The binder covers a patch of loops and neighbouring strands on the thiol:disulfide interchange protein DsbD N-terminal domain-containing protein from Mucilaginibacter sp. PPCGB 2223.

Target sequence: MFLALLCCCQTICLGQILKPVKWSYASKKLDEHHAVIYFKADIDDGWHIYSLNQPDGGPKKTTFVLNRNTGFTANGKPIEPKPKKHFEKAFGIYVYYFEHSVIFQQKILIKKPQTTIKGTLTFMVCNNHQCLSPEDIEFAIPIN

Starting binder, a 67-residue minibinder: MEELKKPPKNLEEFKSYLEEIIKSAKSKKEMKDRIIYLKSEFAKNELDKLSEEEQEEVRRLYRKALA

Predicted structure:
């Protein structure tokens, strides 16, 4: 008999009460050697995440780290839309952030057919009253 | 997995939580992420209630810990 599926006995709280950001992914193959991958955050009202360029000393910036692979290379830096700006007195710096919805882009140079882009995104989400701890999410984005 | 702690209420608690993080973190990344979280929670809840001198000390400790 196959061993029991006891994975459901985990002690984790998956944050089912406070999950104010949903991430989704897409890709677009432009030609045999060029693609773009997309990271979309859907953000609950009242919550926000931070720019890829958020300075140190405040909340944690959003990052995308692509695992190295012979099938592709990153083509330049990730691209973000224009963030909102707010001076946060408690940190003594400007914070740069997104609300509601945001799409980040990463251009890709394709080296092998049927490449999947894997990596880790990190983000921090806050509202006016609290922050959640920075969270790492593993992603895998096939290039079709 | 850790039980949610209340934000620190004052400079002394901030220092205590900071020391606990430095002592207990298992990697440099975990340590920095927990310190960023600690400061963010303190900033949102209690930091503006401290004297300007105490607020400056919090910023100094934070920068030193992340350096």
């Amino acid at each position: 008999m196959f061993l029991a599926l006891l994975c459901c006995c985990q002690t984790i709280c998956l944050g089912q009460i406070l999950k104010p950001v949903k991430w989704s992914y897409a890709s677009k193959k432009l030609d045999e050697h060029h693609a773009v991958i997309y990271f979309k955050a859907d953000i609950d009202d009242g919550w926000h995440i931070y720019s890829l360029n958020q300075p140190d000393g405040g909340p944690k910036k959003t990052t995308f780290v692509l695992n190295r692979n012979t099938g592709f290379t990153a083509n330049g830096k990730p691209i973000e839309p224009k963030p909102k700006k707010h001076f946060e007195k408690a940190f003594g710096i400007y914070v740069y952030y997104f609300e509601h919805s945001v799409i980040f882009q990463q251009k890709i140079l394709i080296k092998k057919p049927q490449t999947t882009i894997k990596g880790t995104l990190t983000f921090m989400v806050c509202n006016n009253h609290q922050c959640l701890s920075p969270e790492d999410i593993e992603f895998a984005i096939p290039i079709n | 997995m850790e039980e949610l702690k209340k934000p620190p209420k004052n400079l002394e608690e901030f220092k205590s939580y900071l020391e606990e993080i430095i002592k207990s973190a298992k990697s440099k990344k975990e340590m920095k992420d927990r310190i960023i979280y600690l400061k963010s929670e303190f900033a949102k809840n209690e930091l503006d209630k401290l004297s300007e001198e105490e607020q400056e000390e919090v910023r100094r400790l934070y920068r030193k810990a992340l350096a």

The binder's second helix lies across target Pro59–Lys60, Ala90–Phe91 and Met124–Asp136, while its third reaches target Gly57–Gly58. All structures and outcomes here come from computer prediction, and none is measured. Each variant edits the binder and is compared with the reference, the best design so far.

## Variant 1

Problem: Binder Asp33 forms a salt bridge with target Lys60 and rests against Pro134, but lies near the like-charged target Asp136. What does D33Y do?

Solution: The variant is far less likely to bind, by the model, and has no reliable pose. Losing a compact polar partner for Lys60 probably outweighs any relief from repulsion.

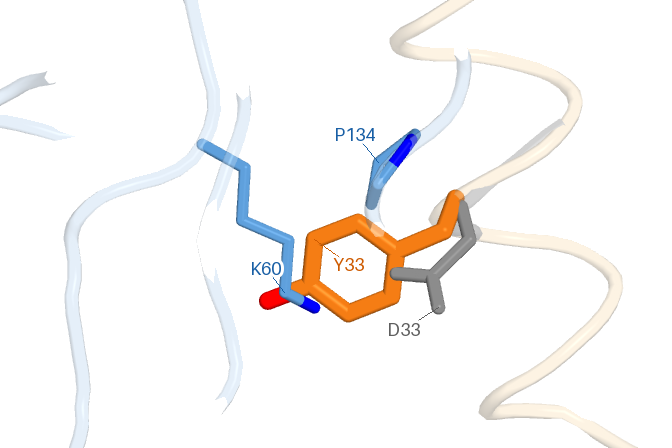
D33Y overlaid on the reference pose near target Lys60 and Pro134, with the old side chain gray, the new one orange and target residues blue. In every panel, a dashed line is a polar contact in that particular model; some don't hold up in repeat predictions, and the text doesn't count them.

## Variant 2

Problem: Binder Glu41, in helix 2, touches target Gln130 and hydrogen-bonds to the Cys131 backbone. How does the shorter E41D fare?

Solution: The modelled interaction gets much weaker, and the binder's placement becomes uncertain. A negative charge held closer to the helix may suit this stretch of target backbone poorly.

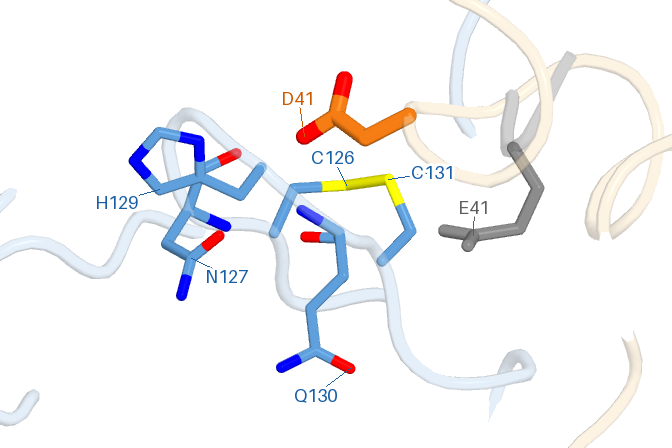
E41D overlaid on the reference pose near target Gln130 and Cys131.

## Variant 3

Problem: D33N removes the charge facing target Lys60. K39Y replaces a helix 2 lysine that only grazes target Gly57 and Phe91. What is their joint effect?

Solution: Predicted binding is about the same, so the reference stays. Asn33 hydrogen-bonds to Lys60 and still touches Pro134, while Tyr39 bonds to the target's Ala90 backbone and leans on Phe91. An amide may substitute for the salt bridge, though Tyr39 could be masking a loss.

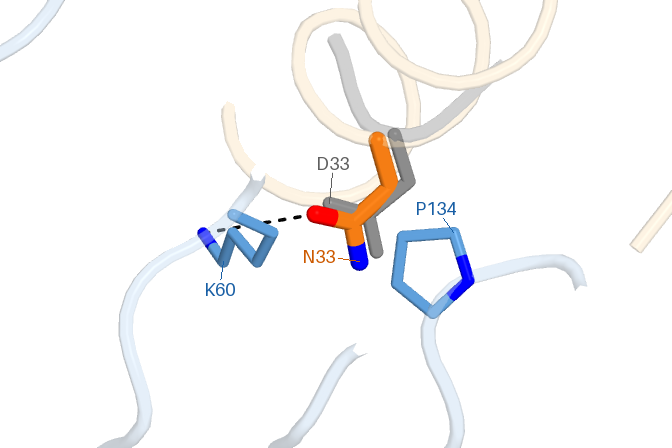
D33N beside target Lys60 and Pro134.

## Variant 4

Problem: D33F puts a nonpolar ring where the binder's aspartate meets target Lys60 and Pro134. What follows?

Solution: The variant is predicted to bind far more weakly, with no dependable pose. Phenylalanine offers the lysine no hydrogen bond and may crowd it.

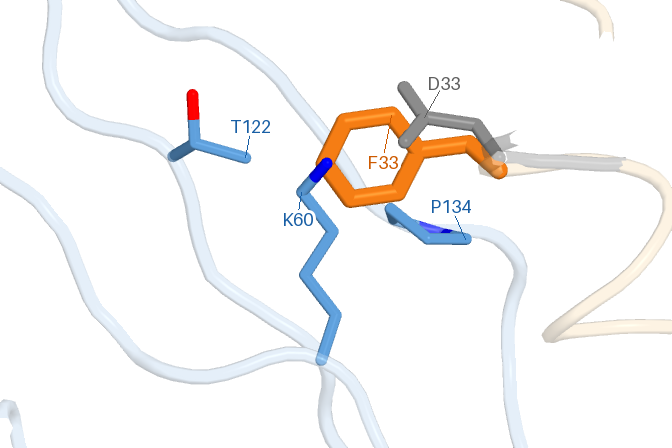
D33F overlaid on the reference pose near target Lys60, Thr122 and Pro134.

## Variant 5

Problem: D33V gives target Lys60 a small nonpolar neighbour in place of its salt-bridge partner. How does that compare?

Solution: By the model, binding is much less likely, and no clear pose emerges. Valine is small, so bulk alone cannot explain the losses here; polarity seems to matter too.

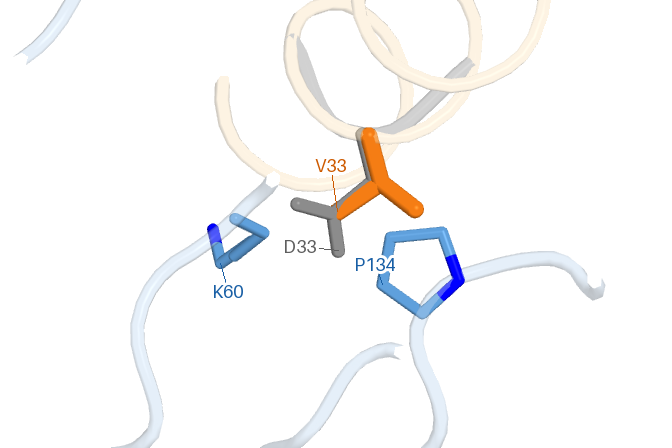
D33V overlaid on the reference pose near target Lys60 and Pro134.

## Variant 6

Problem: Binder Lys29, in helix 2, pairs with target Asp136, and binder Lys39 brushes target Gly57 and Phe91. What happens with K29L and K39H?

Solution: The modelled interaction weakens sharply, leaving the pose in doubt. Leucine cannot form the salt bridge, a plausible cause, but neither edit is tested alone.

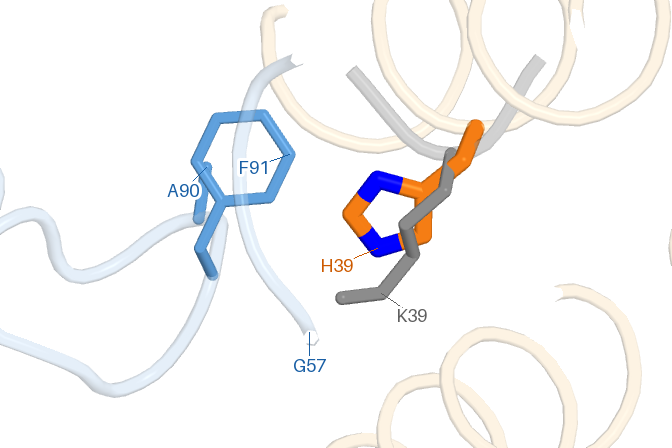
K39H near target Gly57, Ala90 and Phe91.

## Variant 7

Problem: Binder Val58, in helix 3, has no lasting contact with the target. What does V58A do?

Solution: The variant is predicted to bind much more tightly and becomes the reference. Ala58 also stays off the target, but contacts shift elsewhere. Binder Lys39 bonds to the target's Ala90 backbone, binder Glu52 pairs with target Lys89, and binder Lys44 trades target Cys126 for Asn128. Binder Asp33 no longer sits close to target Asp136. Alanine is small and favors helices, so it may let the binder settle differently.

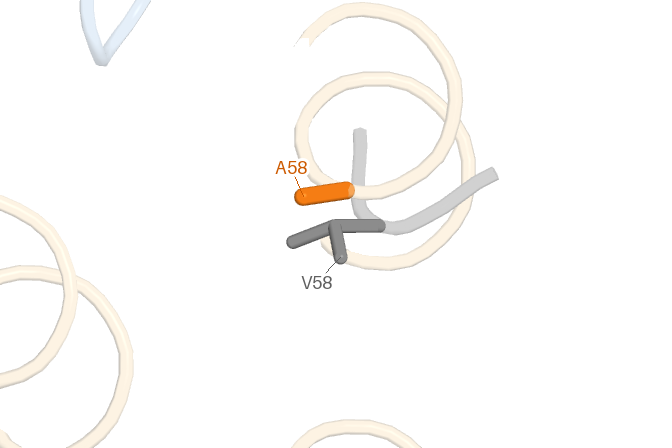
V58A, with no target residue close enough to draw.

## Variant 8

Problem: E41N replaces the glutamate by target Gln130 and Cys131 with an amide. L47F enlarges a helix 2 leucine resting on target Ala90. How does the pair fare?

Solution: Binding is far more likely, by the model, and both edits join V58A in the reference. Asn41 keeps the Cys131 backbone bond and nestles against that residue, Phe47 stays on Ala90, and binder Asn45 gains a bond to the target's His129 backbone. A neutral amide may suit exposed backbone, and a ring may cover Ala90 better, but the credit cannot be divided.

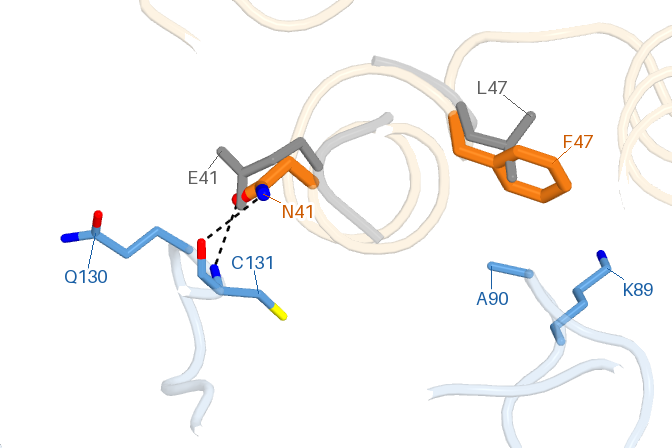
E41N and L47F with target Lys89, Ala90, Gln130 and Cys131.

## Variant 9

Problem: Binder Glu2, in the N-terminal loop, makes a backbone hydrogen bond with target Ser133. What comes of reversing its charge with E2K?

Solution: The modelled interaction is essentially unchanged, and the edit is not kept. Lys2 has no stable contact, but binder Glu3 now bonds to Ser133, perhaps compensating.

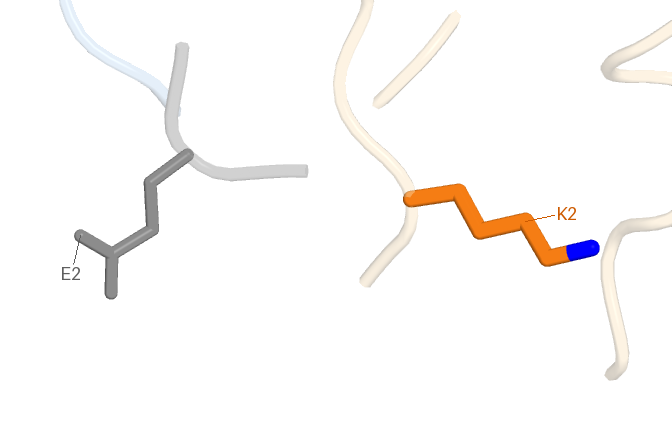
E2K, with the old binder overlaid on the new pose and no target residue close enough to draw.

## Variant 10

Problem: Binder Glu3 makes no persistent target contact in the reference. What does neutralizing it with E3Q do?

Solution: The variant is about as likely to bind, by the model, so the reference stands. Gln3 also stays free of the target, suggesting that this charge matters little.

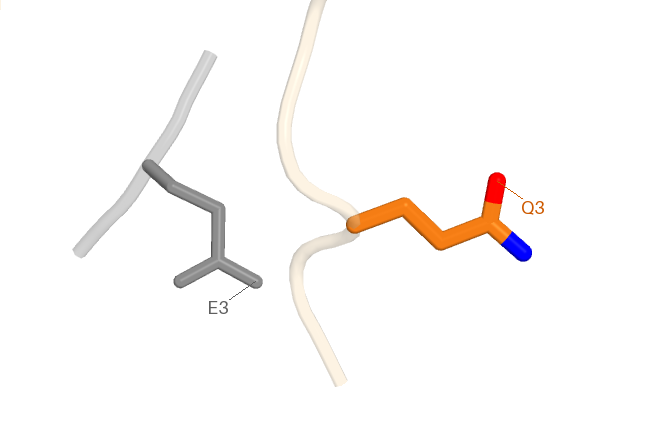
E3Q, with the old binder overlaid on the new pose and no target residue close enough to draw.

## Variant 11

Problem: Binder Phe47 lies against target Ala90. How does the larger ring of F47W fare?

Solution: This variant is predicted to bind more weakly. Trp47 still touches Ala90, and binder Lys44 adds packing against target Cys126 and Asn127. These contacts do not explain the loss; tryptophan may simply be too large.

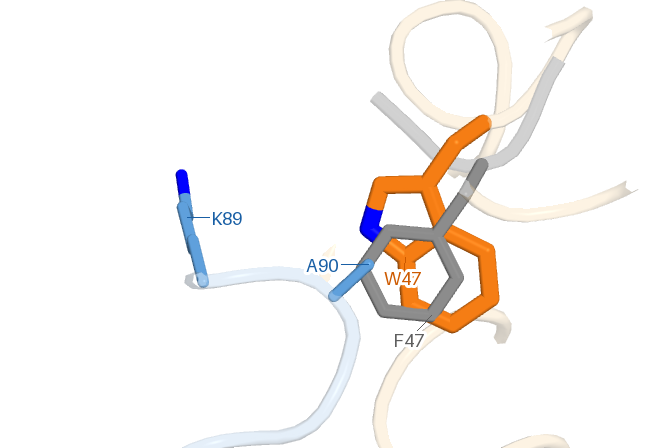
F47W beside target Lys89 and Ala90.

## Variant 12

Problem: Binder Glu52, in helix 3, forms a salt bridge with target Lys89. What is the effect of E52Q?

Solution: Predicted binding holds level, and the reference stays. Gln52 loses the contact, so the bridge seems dispensable, as charge pairs exposed to water often are.

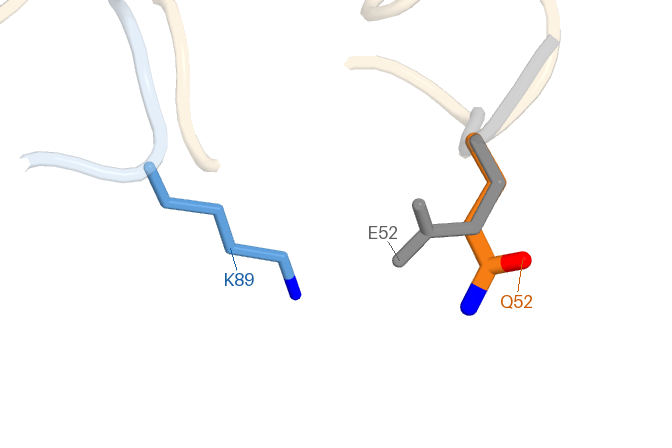
E52Q near target Lys89.

## Variant 13

Problem: Binder Lys39 bonds to the target's Ala90 backbone and rests on Phe91. What does K39W do?

Solution: The modelled interaction gets weaker. Trp39 touches both residues without the hydrogen bond. Binder Arg59 stops packing against them, and binder Ile36 leaves target Lys60, though other contacts appear. The bulky ring may displace its neighbours.

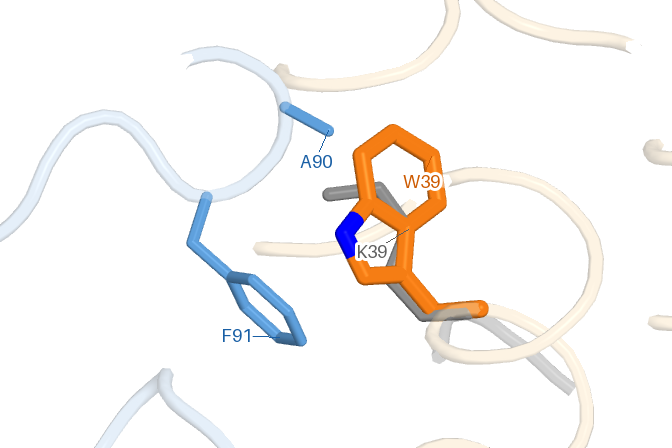
K39W beside target Ala90 and Phe91.

## Variant 14

Problem: Binder Asp33 pairs with target Lys60, and binder Ile36, a turn along the helix, packs against target Pro59, Lys60 and Met124. What happens with D33W and I36W?

Solution: The variant is much less likely to bind, by the model. Trp33 touches target Lys60, Thr122 and Pro134 and bonds to the Pro134 backbone. Trp36 keeps isoleucine's partners and bonds to the target's Gly58 backbone. Added contacts need not help: the lost salt bridge or crowding may dominate, and either edit could be responsible.

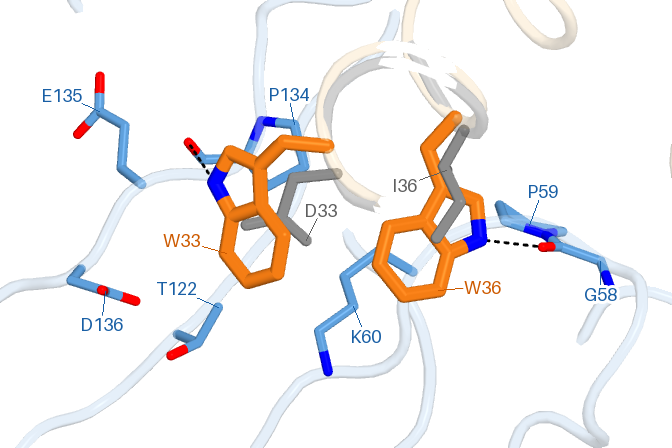
D33W and I36W with target Gly58, Pro59, Lys60, Thr122 and Pro134.

## Variant 15

Problem: E2L puts a nonpolar side chain on the binder residue that makes a backbone bond with target Ser133. What results?

Solution: The modelled interaction is neither stronger nor weaker, and the edit is set aside. Leu2 holds no regular contact, again suggesting that this end of the binder contributes little.

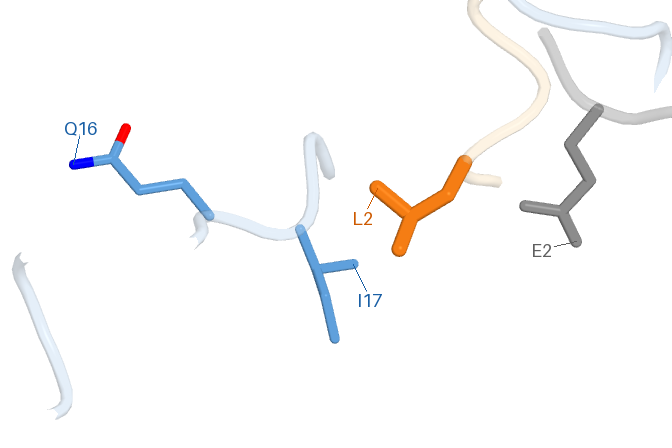
E2L near target Gln16 and Ile17, with the old binder overlaid on the new pose.

## Variant 16

Problem: F47V shrinks the binder side chain covering target Ala90. How does it compare?

Solution: Predicted binding is far weaker. Val47 still reaches Ala90, but binder Lys39 loses its bond there and binder Lys44 leaves target Asn128, as other contacts form. Valine may be too short to support this arrangement, and it is a poor helix former. With the tryptophan result, this suggests a preferred size near phenylalanine's.

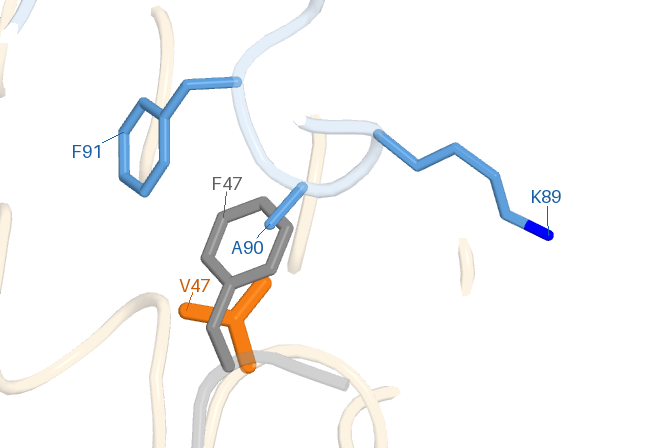
F47V with target Lys89, Ala90 and Phe91.

## Variant 17

Problem: Binder Tyr37, in helix 2, lies on target Leu132 and Ser133, while binder Lys39 bonds to the target's Ala90 backbone. What do Y37H and K39M do together?

Solution: By the model, binding is about equally likely, so neither is kept. His37 retains the packing, adds target Cys131 and bonds to the Cys131 and Ser133 backbones. Met39 touches target Ala90 and Phe91 without a hydrogen bond. Gains and losses may cancel, or both edits may be harmless.

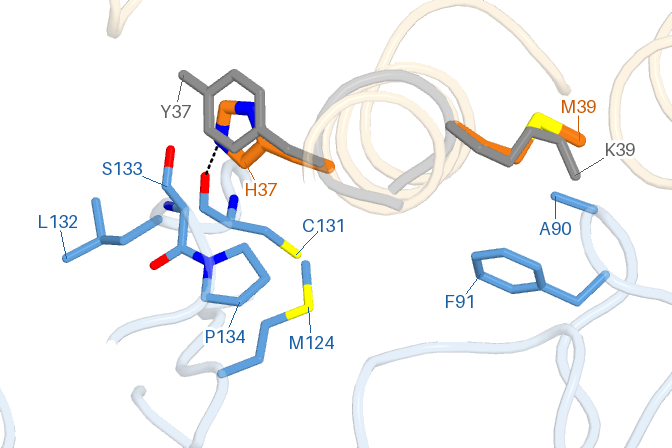
Y37H and K39M with target Ala90, Phe91, Cys131, Leu132 and Ser133.

## What this target wants

The best design is variant 8, carrying E41N, L47F and V58A. It is predicted, with a confident interface, to bind much more tightly than the start.

Final sequence: MEELKKPPKNLEEFKSYLEEIIKSAKSKKEMKDRIIYLKSNFAKNEFDKLSEEEQEEARRLYRKALA

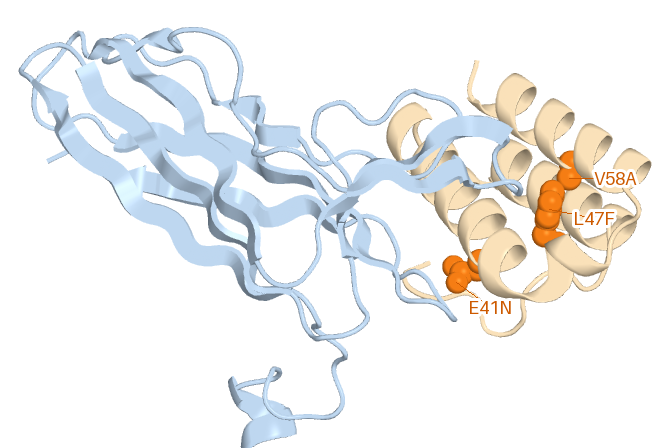
The final complex, with the target pale blue, the binder pale orange and the side chains that differ from the start as orange spheres.

The predictions favor a small polar residue at binder position 33, facing target Lys60: aspartate, or possibly asparagine. They favor Asn41 against the target's Cys131 backbone together with Phe47 on target Ala90, and alanine at 58, away from the interface.

In the model, binder Lys29 pairs with target Asp136, Ile36 supplies nonpolar packing on target Pro59 and Met124, and Tyr37 covers target Leu132. Binder Lys44 and Asn45 hydrogen-bond to the target's 127–131 loop, while binder Lys39, Arg59, Tyr62 and Arg63 gather around target Phe91. None of these is shown individually to be essential. Binder positions 2, 3 and 52 appear tolerant.

The predictions disfavor aromatic residues or valine at 33, aspartate at 41, tryptophan at 39, and tryptophan or valine at 47. They also argue against K29L with K39H, and D33W with I36W.